Scientist: What are we looking at?

Colleague: The target is a bacterial cupin type-2 domain-containing protein, and the binder is a 118-residue nanobody. Both are numbered sequentially along the chains shown.

Target: MKNLFDKKNIDWSKEISEILATGSNVRVERIVSTGQSSPKDFWYDQEEFEWVCVIQGEGIIDWADGARRTLKVGDWVLISPHEKHRVSSTTKEPPCIWLAFFWKE
Starting binder: QVQLVESGGGLVQAGGSLRLSCAASGSLSSLKLVGWYRQAPGKQRDFLAVIFRSDSTNYADSVKGRFTISRDNAKNTAYLQMNSLKVEDTAVYYCAADYTYNFDMGYWGQGTQVTVSS

Scientist: Which part of the target is the site?

Colleague: Two loop stretches, S13 to E15 and Q36 to E47, plus H82 and nearby strand residues such as S17, R27, E29, E48, V87 and F102. It mixes charged side chains with an aromatic patch, F42, W43 and Y44. Every structure and every binding outcome we discuss comes from a prediction model, not from an experiment.

Scientist: And how does the starting binder sit there?

Colleague: The model doesn't place it reliably, so its contacts can't be read. It is the baseline for now.

Scientist: The first variant has two changes, N58W in CDR2 and F103K in CDR3. What happens?

Colleague: It is predicted to bind worse, so the baseline stays. The pose is still unreliable, and no contact explains the drop.

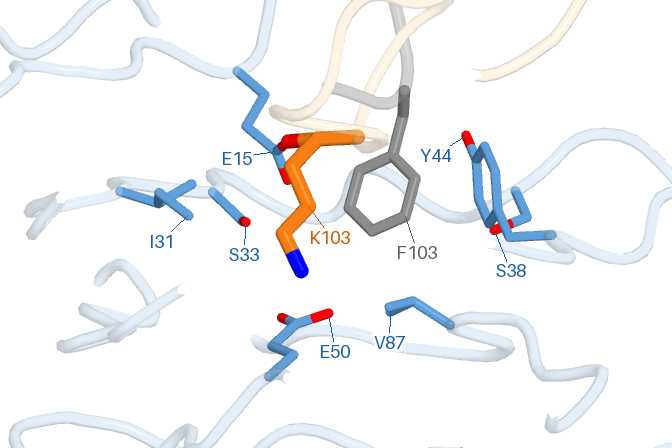
Close-up of F103K near target residues E15, S38, Y44 and V87, with the old side chain gray, the new one orange and the target blue. Dashes in these pictures mark polar contacts in a single prediction; only those that persist from model to model count as bonds in the text.

Scientist: Next, Y101L and F103L swap two CDR3 aromatics for leucine. Is that better?

Colleague: No, predicted binding is reduced and the baseline is kept. Without a dependable pose, I can't say which leucine matters, or why.

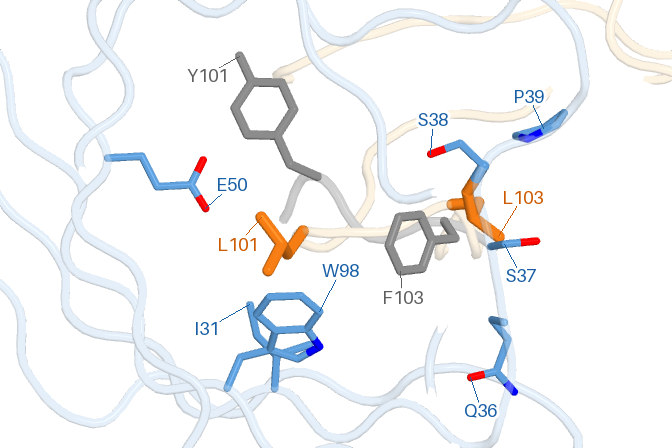
Close-up of Y101L and F103L near target residues Q36, S37, S38 and P39.

Scientist: What about N58L, N102R and F103H together, one change in CDR2 and two in CDR3?

Colleague: By the model, this variant is less likely to bind. The baseline is unchanged, and again there is no trustworthy placement to interpret.

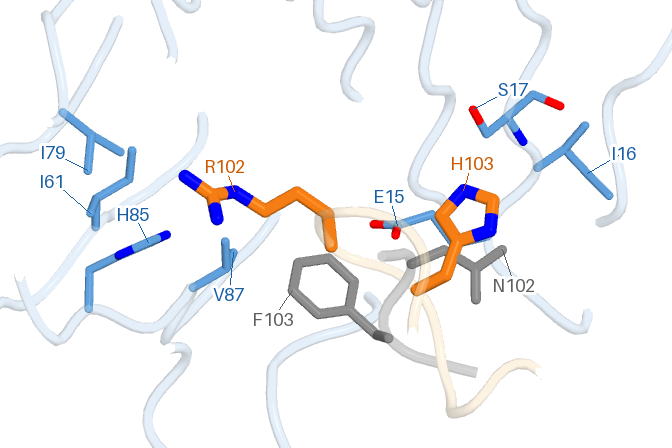
Close-up of N102R and F103H near target residues E15, S17, H85 and V87.

Scientist: Then N58T with Y101W, which trims one side chain and enlarges an aromatic one?

Colleague: The modelled interaction gets weaker, and we stay with the baseline. The contacts remain unresolved, so the cause is open.

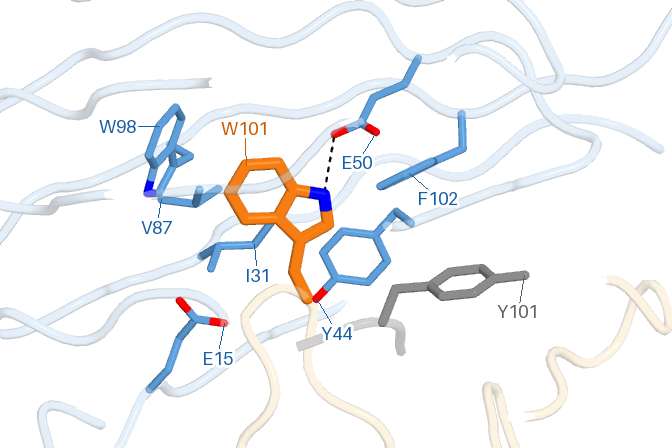
Close-up of Y101W near target residues E15, Y44, E48-side neighbour E50 and F102.

Scientist: And N58Y with F103Y, putting tyrosine at both positions?

Colleague: Also predicted to bind worse, and not carried forward. The pose gives no reason.

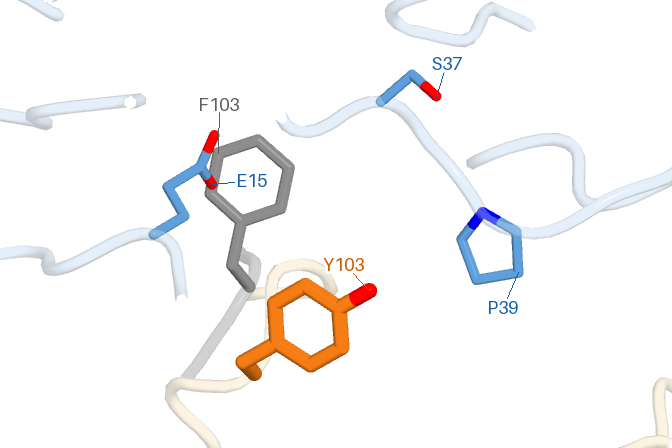
Close-up of F103Y near target residues E15, S37 and P39, with the old binder laid onto the new pose.

Scientist: Now a single change, D104H in CDR3. The old aspartate has no readable contacts. Does histidine help?

Colleague: Yes, predicted binding is improved, and H104 joins the baseline. It now rests against K14 and Q36 of the target. Since the old pose is unreadable, the contacts don't show why this is a gain.

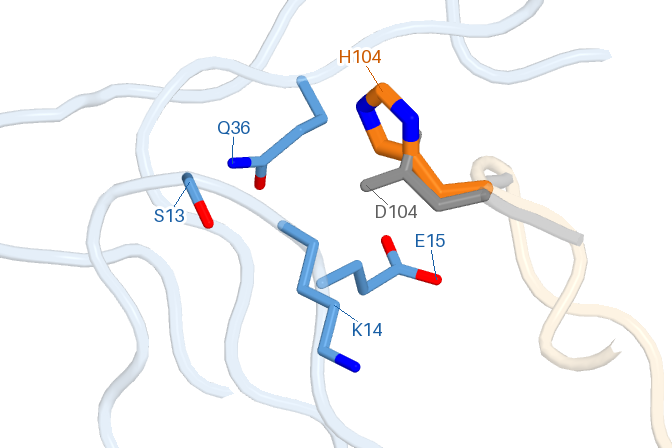
Close-up of D104H near target residues S13, K14, E15 and Q36.

Scientist: From there, S54G in CDR2 and H104N in CDR3. S54 only grazes D45 and H82, while H104 lies on K14 and Q36. What does the pair do?

Colleague: This variant is predicted to bind much better and becomes the baseline. G54's backbone hydrogen-bonds to E47. N104 lies against K14 and E15, and its side chain hydrogen-bonds to the backbone of E15. F103 also reaches S38, P39 and F42, though it gives up V87. A small polar side chain probably suits the polar K14–E15 loop, but the two changes came together, so neither earns the credit alone.

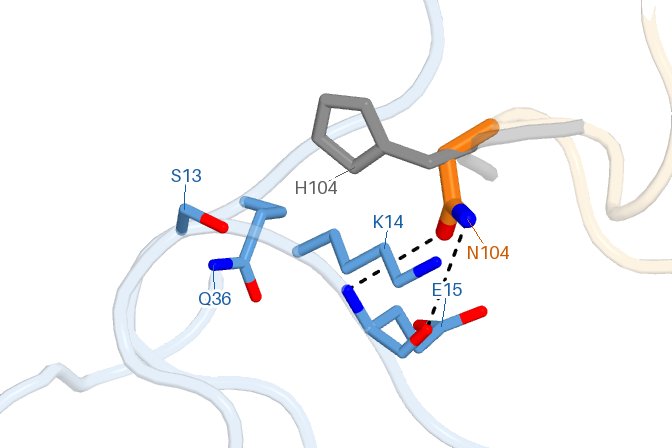
Close-up of H104N near target residues S13, K14, E15 and Q36.

Scientist: Next come three neighbours in CDR3: N102R, F103L and N104D. N102 makes only light contact with E15, S17 and Y44; F103 covers a wide stretch from E15 to Y44; N104 has that bond to E15. Does the trade pay?

Colleague: It does: the modelled interaction gets stronger, and all three go into the baseline. R102 sits against S17, with a backbone hydrogen bond to Y44. L103 touches E15, Q36, S37, Y44 and V87, and its backbone bonds to E15. D104 keeps only slight contacts. Elsewhere, R53 forms a salt bridge with E47 and F52 meets F42. Leucine may simply fit that mixed pocket better than the bulkier phenylalanine, but the three changes aren't separated.

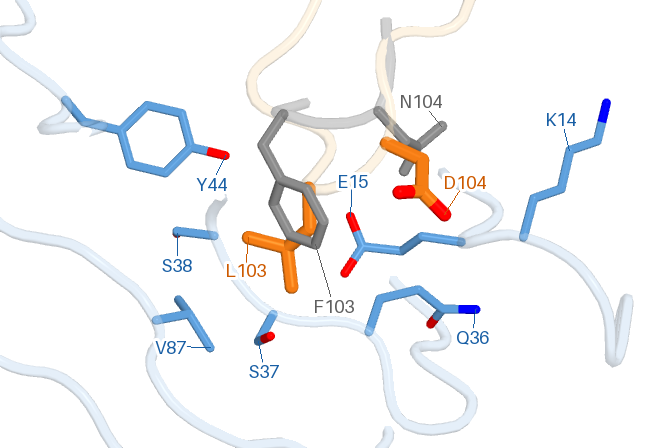
Close-up of F103L and N104D near target residues K14, E15, Q36, S37, Y44 and V87.

Scientist: F52P is a single change in CDR2. F52 lies against F42, Y44 and D45. Can proline stand in?

Colleague: The variant is predicted to bind much worse, so F52 stays. The reliable pose is lost altogether. Proline has no aromatic ring to offer F42 and Y44, which likely contributes, and here no other change shares the blame.

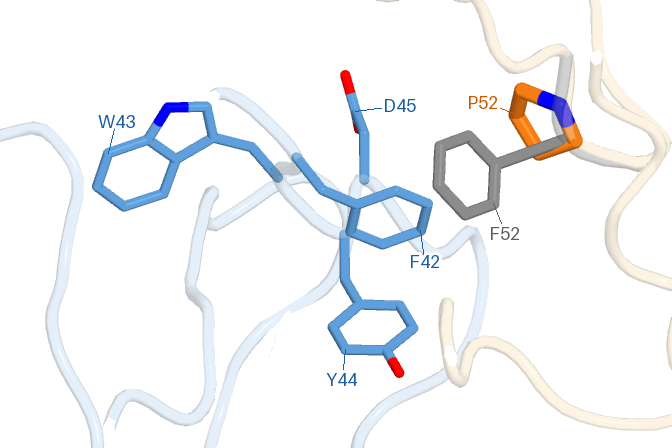
Close-up of F52P near target residues F42, W43, Y44 and D45, with the variant laid onto the earlier design's pose.

Scientist: Y101Q and R102G, both in CDR3? Y101 touches Y44, Q46, E48 and F102, with hydrogen bonds to Y44 and E48. R102 sits on S17 and bonds to Y44 through its backbone.

Colleague: Predicted binding is reduced, and the baseline holds. Q101 keeps Y44 and F102 and bonds to Q46, but loses E48. G102 keeps only its backbone bond. R53 also switches its salt bridge from E47 to E48. Glutamine lacks tyrosine's aromatic ring, a plausible part of the loss, though R102G could matter as much.

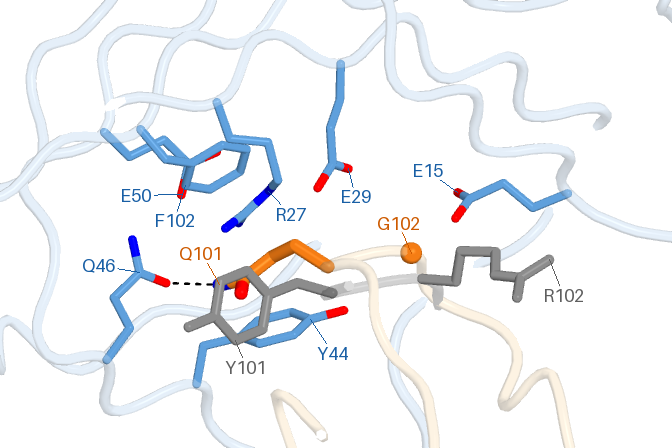
Close-up of Y101Q and R102G near target residues E15, Y44, Q46 and F102.

Scientist: Then L33M in CDR1, G54S in CDR2 and L103F in CDR3. L33 touches F42, G54 grazes E47, and L103 has the contacts you described. What comes of it?

Colleague: By the model it is far less likely to bind, and nothing is adopted. M33 shifts from F42 to Y44. S54 makes only light contacts. F103 loses its touch on Y44's side chain, and its backbone bond moves from E15 to Y44. Losing the greasy contact with F42 may hurt, but three changes are mixed here.

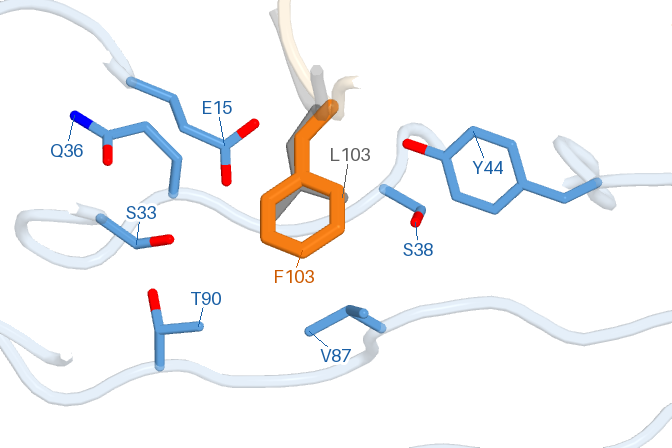
Close-up of L103F near target residues E15, Q36, S38, Y44 and V87.

Scientist: What about L33A, T100R and D104G? L33 touches F42, T100 touches and hydrogen-bonds to E29, and D104 barely meets the K14 loop.

Colleague: The modelled interaction gets much weaker, so the baseline stays. A33 has no steady contact. R100 leaves E29 for S17, and G104 only brushes Y44. Y101 loses its bonds to Y44 and E48, and R53 its bridge to E47. Alanine is probably too small to reach F42, though that can't be isolated.

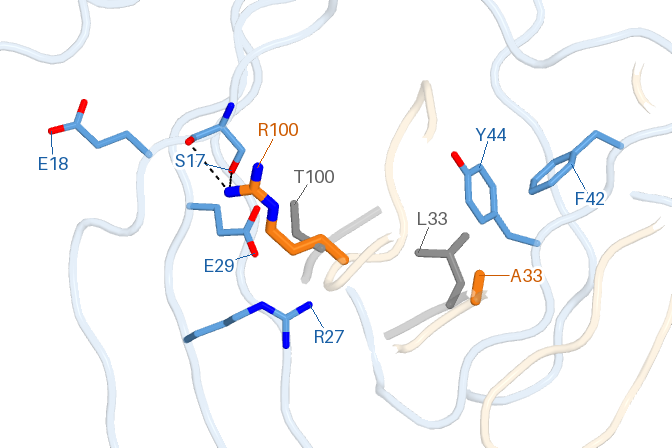
Close-up of L33A and T100R near target residues S17, R27, E29 and F42.

Scientist: R53S in CDR2 with T100L in CDR3? That gives up R53's salt bridge with E47 and T100's hydrogen bond to E29.

Colleague: Even so, this variant is predicted to bind better, and both changes are carried forward. S53 only grazes E47, while L100 lies across R27 and E29. Leucine's larger nonpolar surface may help there, but the contacts don't explain why losing the salt bridge is tolerated.

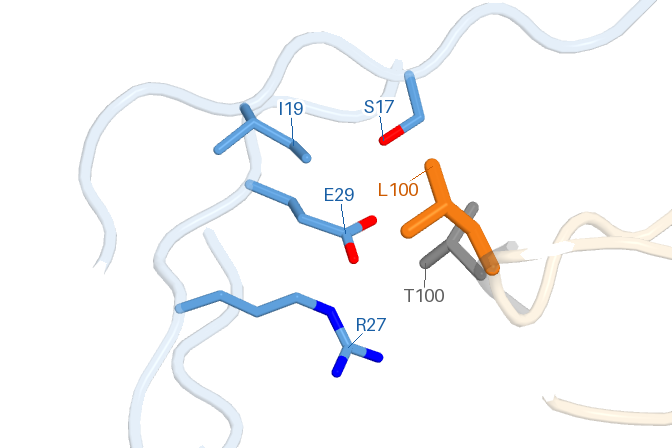
Close-up of T100L near target residues S17, I19, R27 and E29.

Scientist: Now G54Q in CDR2 and L100H in CDR3, replacing a glycine near E47 and the leucine on R27 and E29?

Colleague: Predicted to bind worse, and dropped. Yet contacts increase: Q54 meets Q46, E47 and H82 and bonds to D45's backbone, while H100 touches S17, I19 and E29 and bonds to E29. The added polar contacts don't explain the decline.

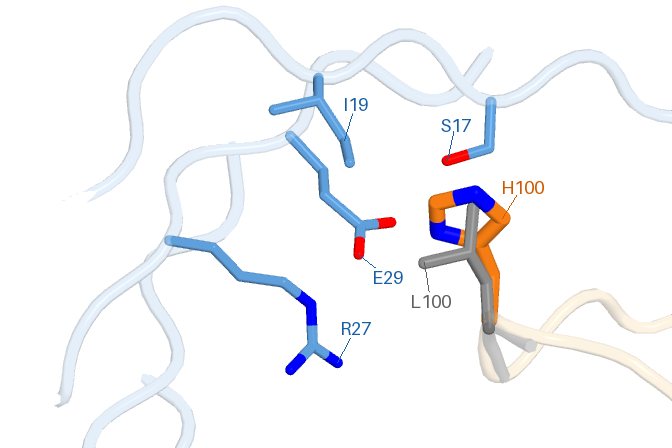
Close-up of L100H near target residues S17, I19, R27 and E29.

Scientist: K32H in CDR1 with Y101W in CDR3? K32 has a salt bridge with E48, despite R27's like charge nearby, and Y101 also bonds to E48.

Colleague: Predicted binding is reduced; the baseline keeps K32 and Y101. H32 only skims R27 and E48. W101 retains its bond to E48 but loses the backbone bond to Y44, and L100 comes away from R27 and E29. The lost salt bridge is a likely factor, not a proven one.

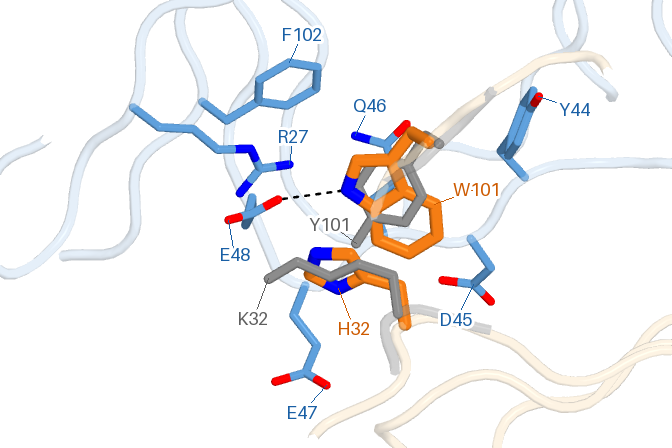
Close-up of K32H and Y101W near target residues R27, Y44, Q46, E48 and F102.

Scientist: And L103F with D104S in CDR3, where L103 spans E15 to V87 and D104 makes slight contacts?

Colleague: It is predicted to bind worse, so neither is kept. F103 actually gains S38, P39 and F42, but S104 grazes only E15, and R102 loses its backbone bond to Y44. More contact from the bigger ring evidently doesn't make up for the rest.

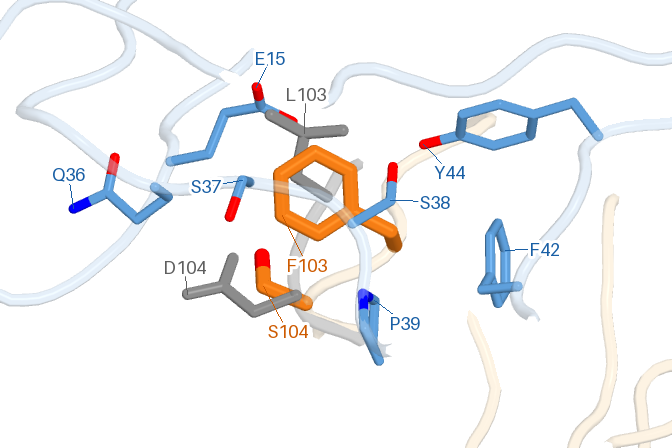
Close-up of L103F and D104S near target residues E15, Q36, S37, P39, F42 and Y44.

Scientist: So which design comes out best?

Colleague: The baseline with R53S, S54G, T100L, N102R and F103L relative to the start; position 104 is aspartate again. It is predicted to bind much better than the start, with a confident pose.

Final binder: QVQLVESGGGLVQAGGSLRLSCAASGSLSSLKLVGWYRQAPGKQRDFLAVIFSGDSTNYADSVKGRFTISRDNAKNTAYLQMNSLKVEDTAVYYCAADYLYRLDMGYWGQGTQVTVSS

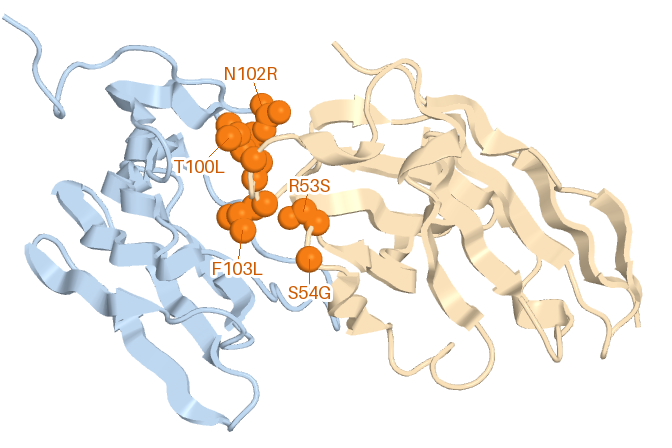
The whole final complex, with the target pale blue, the binder pale orange and the side chains that differ from the start as orange spheres.

Scientist: What does this target want from a binder?

Colleague: The predictions favor a greasy, aromatic-friendly centre around F42 and Y44. F52 is the clearest case, since proline alone ruins the pose. L33 touches F42, and both replacements came in much weaker variants, though never alone. At 101, keep tyrosine: leucine, tryptophan and glutamine all appeared in worse variants. At 103, leucine is favored over phenylalanine in the settled pose, always with other changes alongside.

Scientist: And around the edges?

Colleague: A positive charge at 32 suits E48, and a nonpolar leucine at 100 suits the R27–E29 stretch. Glycine at 54 looks better than serine or glutamine. N58 bonds to W43's backbone in the final model, and none of its four replacements helped, though those poses were unreadable. Position 104 is less clear: histidine, asparagine and aspartate each featured in a gain, glycine and serine only in losses. Avoid judging by contact count or a single salt bridge: R53's was given up in a better variant. Whether any of this binds in reality is still unknown.